The target is a DUF3870 domain-containing protein from Clostridium.

Target sequence: MKKDNIFITGYAKLPKGITASQLYGGEIVIGIILNRYSSRILDAECSFVTDTAKKYAKELLVNKDLNDIDEIIADVEDNYFGMAKKSFIAVLTNCYEKYRIMVDRR

Starting nanobody (VHH), numbered sequentially along the chain: QVQLQESGGGLVQAGGSLRLSCTYSGQTFIIIGMGWFRQAPGKERETVATIYWRRGRTQYADAVKGRFTISRDNAKDTVYLEMNSLKPEDTAVYYCASGAAGLIPELYKNWGQGTQVTVSS

Structure prediction before any mutation:
């Protein structure tokens, strides 16, 4: 029996020379719990260094529709000013691609 | 794996116009955005124009704003770059790419082979 809620992960490289890169071996990781049928994000956690950045990422994503990835990316571009912006967008894109491959296999 | 093919490059006089085409195929359901990028000899590749896939939002480099227009024709599986008021500094190889949306070239994973645009004075 397939569960409604699934867990997916995304990975991306961090910019060299920032603290997060030195602490996490050069990668950022995100975990997302979402409903497989509605694509609604129920929970998310990104491997940012500070609790504030982790909370920001969670609040950005929870209750969003992962299929609205373009709006999510635009929000990050407009409102996230950390040095890991490119990596954050990349890891979200990685999650979206995995989800789309899964649902479009049918 | 999205496959991209550019066409429409060529030689044009300053002040002239040109329209580039990029056809896309393959796993198109994973496309988040597409864009046009360019590289002149001895320079780094730079963003020209990008388009968000689902909602069609466009973004442009400052150097081309008001002169270039990116658009998409779903019926032809094609993204266009309409280039007007061309200047010699627009001379470059133009690349079509797909990946994330926005102005950051490093986030685009699939690239065409490029088409040469030469603007003579």

All structures and outcomes described here are computed, not measured.

The first step makes the edit L107G in the nanobody's CDR3, and the result is a poorer predicted binder. L107 rests against I89 and A90 of the target, whereas the glycine variant cannot be placed reliably. Removing a nonpolar side chain from a nonpolar patch is the likely cost. The starting design remains the baseline.

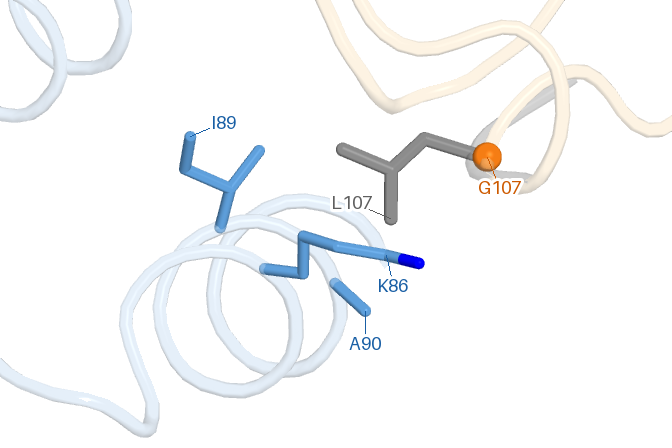
The L107G site with target K86, I89 and A90, showing the old side chain in gray, the new residue in orange and the target residues in blue. These views use one predicted model apiece and draw its polar contacts as dashes; the text counts only contacts that most of the models share.

R57K, in CDR2, leaves predicted affinity about the same. The arginine only grazes target A74 and D78, and the lysine finds no lasting partner, so there seems to be little at stake in this exchange. The edit is not kept.

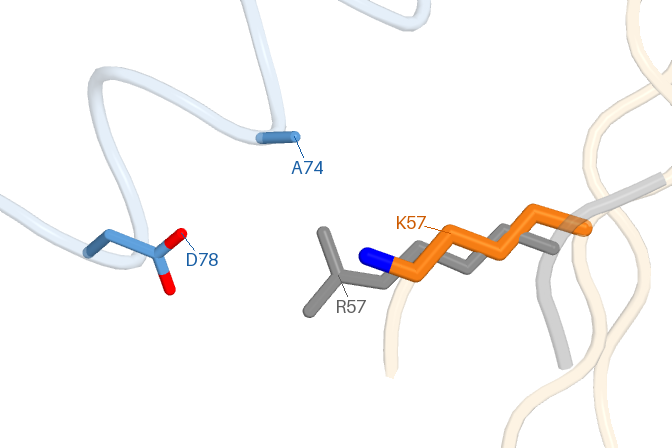
R57K beside target A74 and D78.

Pairing R55S in CDR2 with E106S in CDR3 is computed to be neutral. Binder R55 gives up salt bridges to target D68 and E71, but the serine hydrogen-bonds to target D70 through both backbone and side chain. S106 adds a hydrogen bond to target K86. Gains and losses may cancel, and the baseline stands.

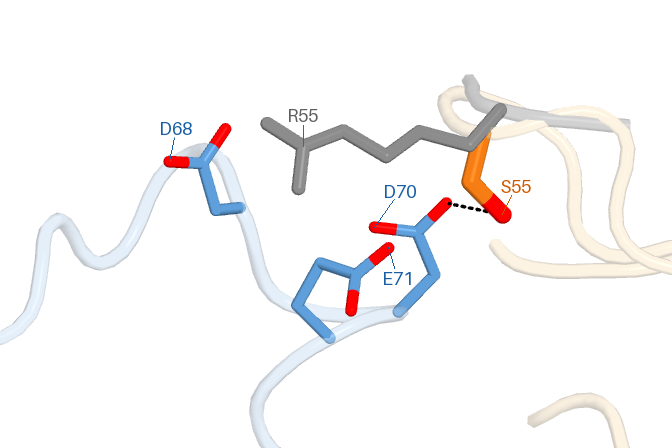
R55S with target D68, D70 and E71.

The double edit R54S and R55K comes out level in the prediction. Binder position 54 loses its contacts with target N67 and D68, and position 55 loses its salt bridges. Both new residues hydrogen-bond to target D70 instead, which suggests that CDR2 has more than one way to engage this acidic patch. Neither edit is retained.

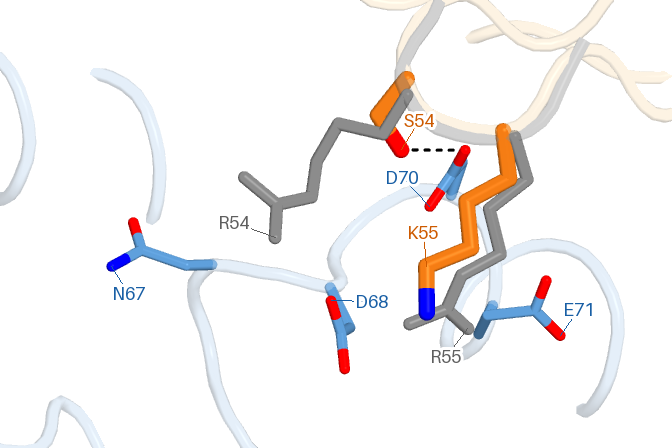
R54S and R55K with target N67, D68, D70 and E71.

With F29Y in CDR1, predicted affinity hardly moves. The phenylalanine lies against target R100, I101 and D104, and the tyrosine stays against I101 and D104. Either aromatic ring appears to serve, with no evident benefit from the hydroxyl, and F29 stays.

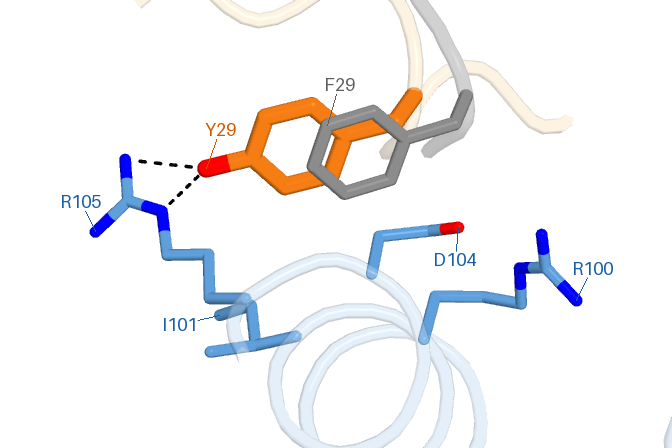
F29Y with target R100, I101, D104 and R105.

The next step, R57N, makes no appreciable difference to the prediction. Like lysine before it, asparagine replaces a glancing approach to target A74 and D78 with no stable contact. In this baseline, binder position 57 seems to contribute little, and the arginine is left in place.

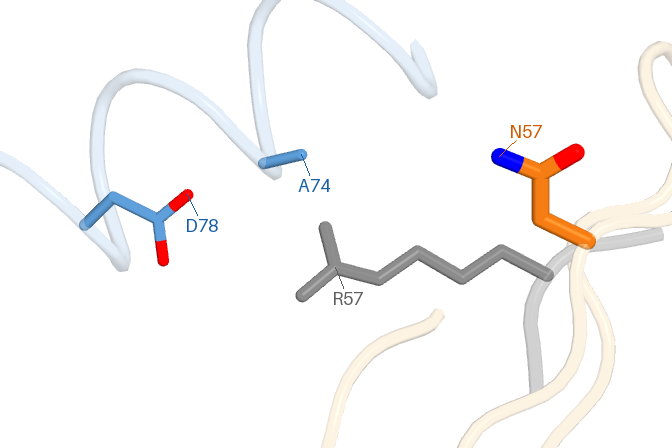
R57N beside target A74 and D78.

A100T, in CDR3, gives a better predicted binder. Alanine and threonine both only skim target I73, I89 and T93, so the residue's own contacts do not explain the gain. Nearby, the backbone of binder L103 acquires a hydrogen bond to target E77, and binder L107 exchanges target A90 for K86. The branched threonine may settle the loop in a more suitable position. T100 enters the baseline.

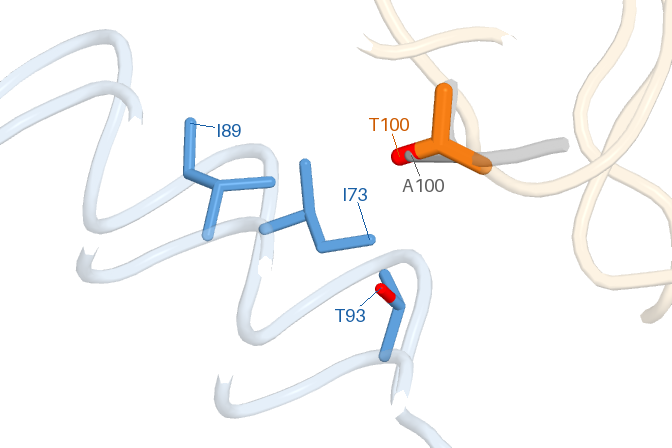
A100T with target I73, I89 and T93.

When I32T in CDR1 is combined with T100S, predicted affinity falls. Binder I32 spans target I69, T93 and Y96, while the smaller, more polar threonine reaches only I69. S100 gains a hydrogen bond and close contact with target T93. The lost nonpolar contact plausibly outweighs that bond, though the two effects cannot be separated. Both edits are dropped.

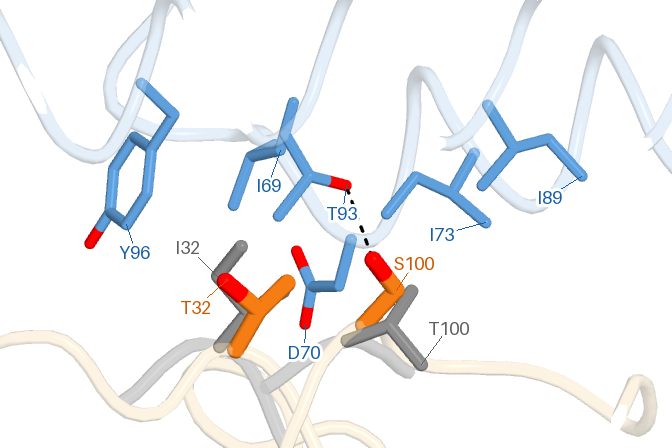
I32T and T100S among target I69, D70, I73, I89, T93 and Y96.

I30L in CDR1 and R54K in CDR2 together come out far ahead in the prediction. Where I30 only brushes the target, L30 settles against its E97. K54 keeps the salt bridge to target D68, releases N67 and forms a backbone hydrogen bond to D70. Elsewhere, binder Q59 and T100 gain hydrogen bonds to target E77 and T93, respectively. These conservative changes of shape seem to improve the fit across the interface, but neither can be credited alone. Both are carried forward.

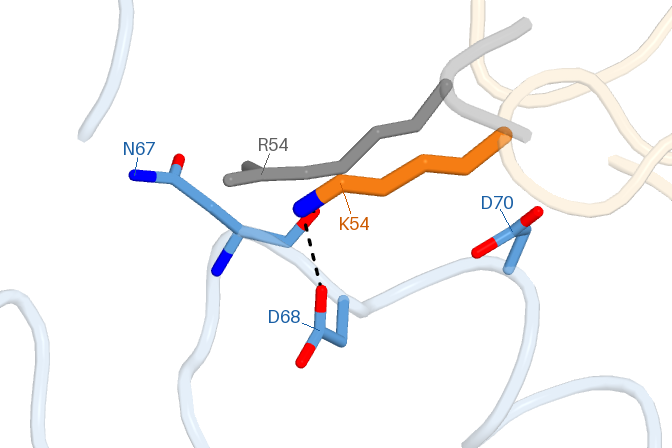
R54K with target N67, D68 and D70.

The CDR2 pair Y52L and R55S is computed to be favorable. Y52 lies across target D70, I73 and A74 and hydrogen-bonds to E77, whereas the leucine sits against D70 and E71. S55 keeps the backbone bond to target D70 and replaces the salt bridge to E71 with a hydrogen bond.

Binder R57 now pairs with target E71, and binder K54 reaches target D65, although binder F29 and Q59 lose hydrogen bonds. Smaller side chains may let the loop bring its remaining positive charges closer to the acidic patch. This design becomes the baseline.

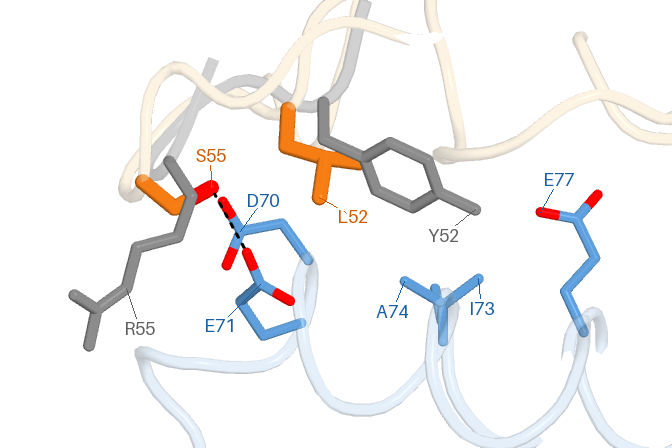
Y52L and R55S with target D70, E71, I73, A74 and E77.

L52I with I104Y yields a much poorer predicted binder. In CDR3, the tyrosine extends the contact from target K86 to K85 and I89 as well. In CDR2, however, I52 loses target E71, binder W53 loses its backbone bond to target D70, and binder K54 parts from target D65. Either the branching of isoleucine or the bulk of tyrosine could unseat CDR2, and the pair is discarded.

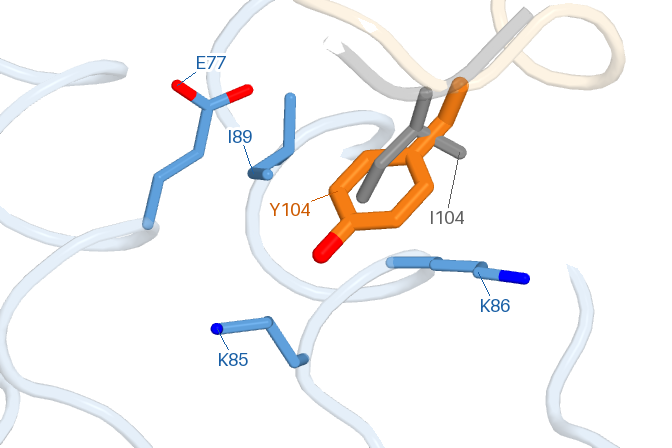
I104Y with target E77, K85, K86 and I89.

Under L30M and R57Y, predicted affinity falls sharply. Methionine preserves the leucine's contacts with target E97 and I101, but tyrosine forfeits the salt bridge to target E71 and finds no steady substitute. The links from binder W53 to target D70 and from binder K54 to target D65 also disappear. This points toward position 57, which now has a charge partner to lose, without clearing the methionine. The baseline is unchanged.

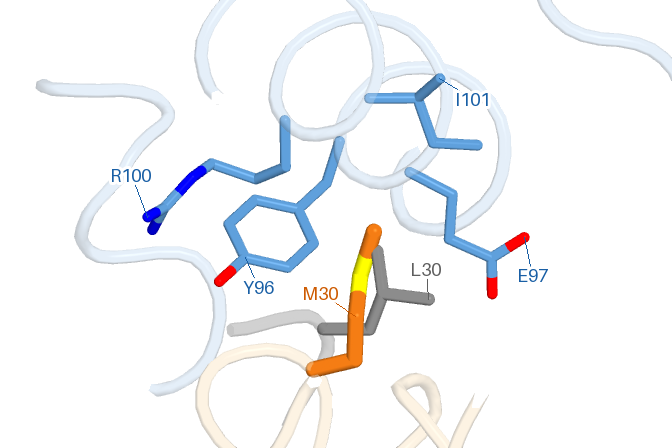
L30M with target Y96, E97, R100 and I101.

A step combining F29V and L103F comes out behind in the prediction. Valine holds none of the contacts that F29 makes with target R100, I101 and D104, presumably because it is too short. F103 retains the backbone bond to target E77 and leans on A74, while CDR2 again loses bonds to target D65 and D70. The missing ring at position 29 is a reasonable but unproven cause, and neither edit is kept.

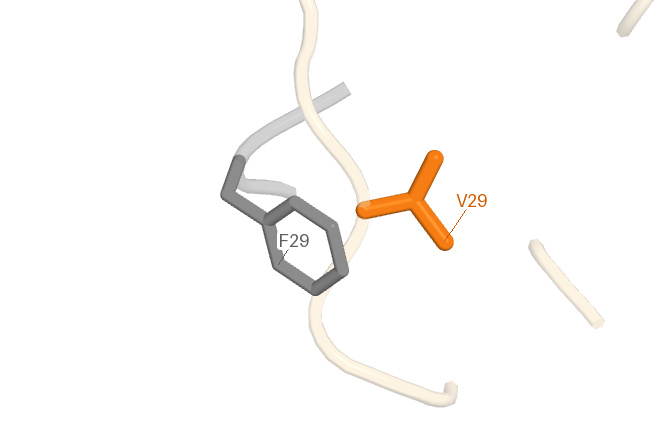
F29V with the old binder overlaid on the new pose and no target residue near enough to be drawn.

With L103T alone, predicted affinity rises. The threonine preserves both the backbone hydrogen bond and the close contact with target E77, and its hydroxyl adds a hydrogen bond to the same residue. A small donor probably suits the neighboring carboxylate better than a hydrocarbon side chain does. T103 joins the baseline.

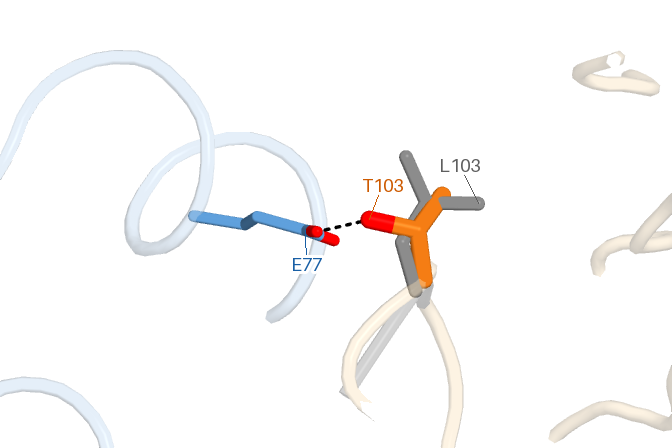
L103T beside target E77.

L30P together with R57Y is computed to be strongly unfavorable. The proline loses contact with target E97, and the nanobody adopts a different pose, with Y57 against target I73 and I89 in place of the salt bridge to E71. Proline may distort CDR1 while the lost charge loosens CDR2, but the rearrangement makes individual effects hard to assign. Both edits are set aside.

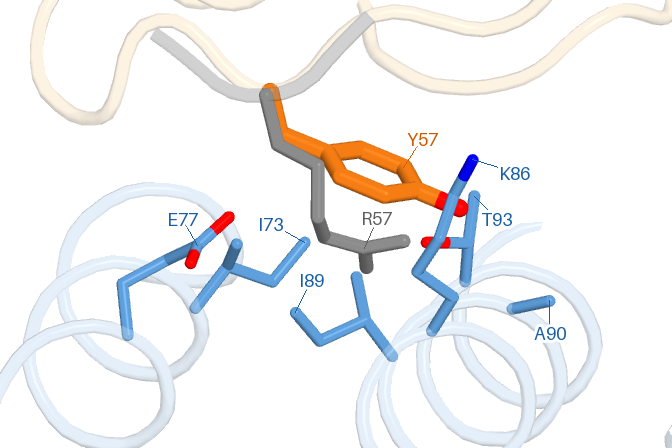
R57Y with target I73, E77, K86, I89, A90 and T93, the old binder overlaid on the new pose.

The edits L52K and L107D put the design far behind in the prediction. K52 leaves target D70 and E71 for a salt bridge with E77, and neighboring CDR2 residues lose contacts with the acidic patch. D107 gives up the leucine's fit against target K86 and I89 and only grazes K86, despite their opposite charges. As with L107G, the loss of nonpolar contact probably matters, and both leucines stay.

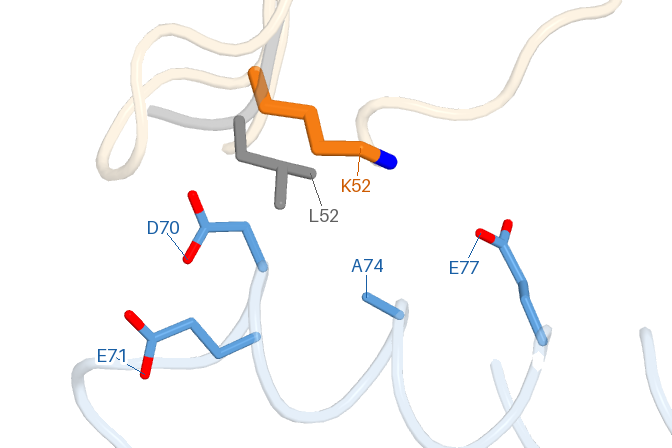
L52K with target D70, E71, A74 and E77.

R57K, made on the present baseline, leaves predicted affinity essentially unchanged. Lysine maintains the salt bridge to target E71, although binder L52 loses its contact with that residue and binder S55 loses its hydrogen bond to it. Positive charge seems to count for more here than the particular side chain that carries it. R57 is retained.

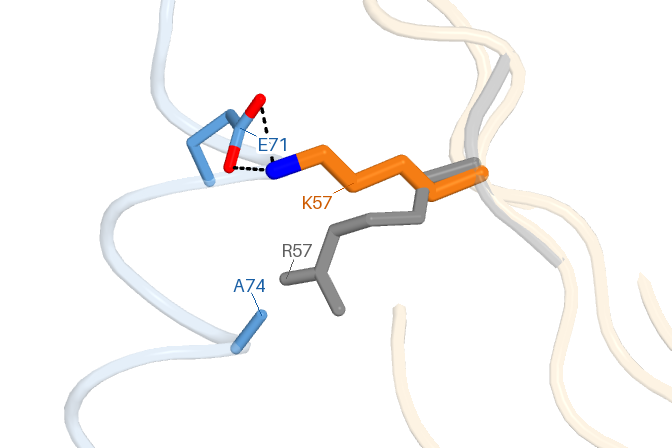
R57K beside target E71 and A74.

G102F, in CDR3, makes a far poorer predicted binder. The glycine lies just within reach of target E77, and the phenylalanine gains a backbone hydrogen bond to it. Other contacts appear too, but in CDR1 binder F29 loses target I101 and D104, and binder I32 loses target Y96. A bulky residue in place of flexible glycine may reshape CDR3 and tilt CDR1 away from its site. The edit is rejected.

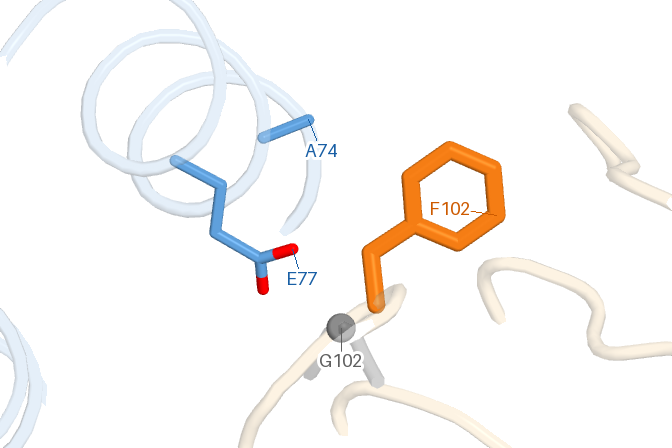
G102F beside target A74 and E77.

The best design overall carries I30L, Y52L, R54K, R55S, A100T and L103T. It is a far better predicted binder than the starting nanobody, and its interface is modelled with confidence.

Final sequence: QVQLQESGGGLVQAGGSLRLSCTYSGQTFLIIGMGWFRQAPGKERETVATILWKSGRTQYADAVKGRFTISRDNAKDTVYLEMNSLKPEDTAVYYCASGTAGTIPELYKNWGQGTQVTVSS

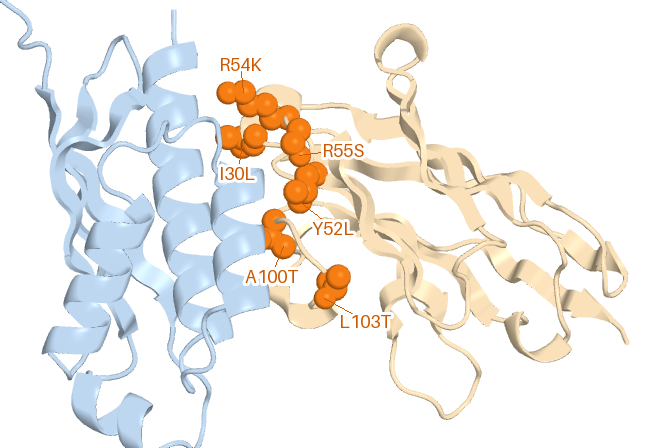
The whole final complex, with the target in pale blue, the binder in pale orange and the side chains that differ from the start as orange spheres.

The predictions favor a binder that lays nonpolar side chains along the target's helices. In CDR1, this means an aromatic ring at position 29 against target R100, I101 and D104, leucine at 30 against target E97, and isoleucine at 32 against target I69, T93 and Y96. In CDR3, aliphatic residues at 104 and 107 cover target K86 and I89, accompanied by salt bridges from binder E106 to target K86 and from binder K109 to target E97. Threonine is favored at binder positions 100 and 103, where it hydrogen-bonds to target T93 and E77, respectively. These threonines are the only gains traced to single edits.

At the target's acidic patch of D65, D68, D70 and E71, the favored CDR2 combines positive charges at 54 and 57 with leucine at 52 and serine at 55, while the backbone of residues 53 to 55 bonds to target D70.

The predictions disfavor glycine at binder position 107 and a bulky ring at 102. Paired edits also argue, less directly, against shrinking 29 or 32, placing proline at 30, charging 52 or 107, or removing the charge at 57 once it pairs with target E71. Several poorer predicted binders gain a local contact while loosening CDR1 or CDR2, so each new contact is best judged by what happens to the rest of the interface.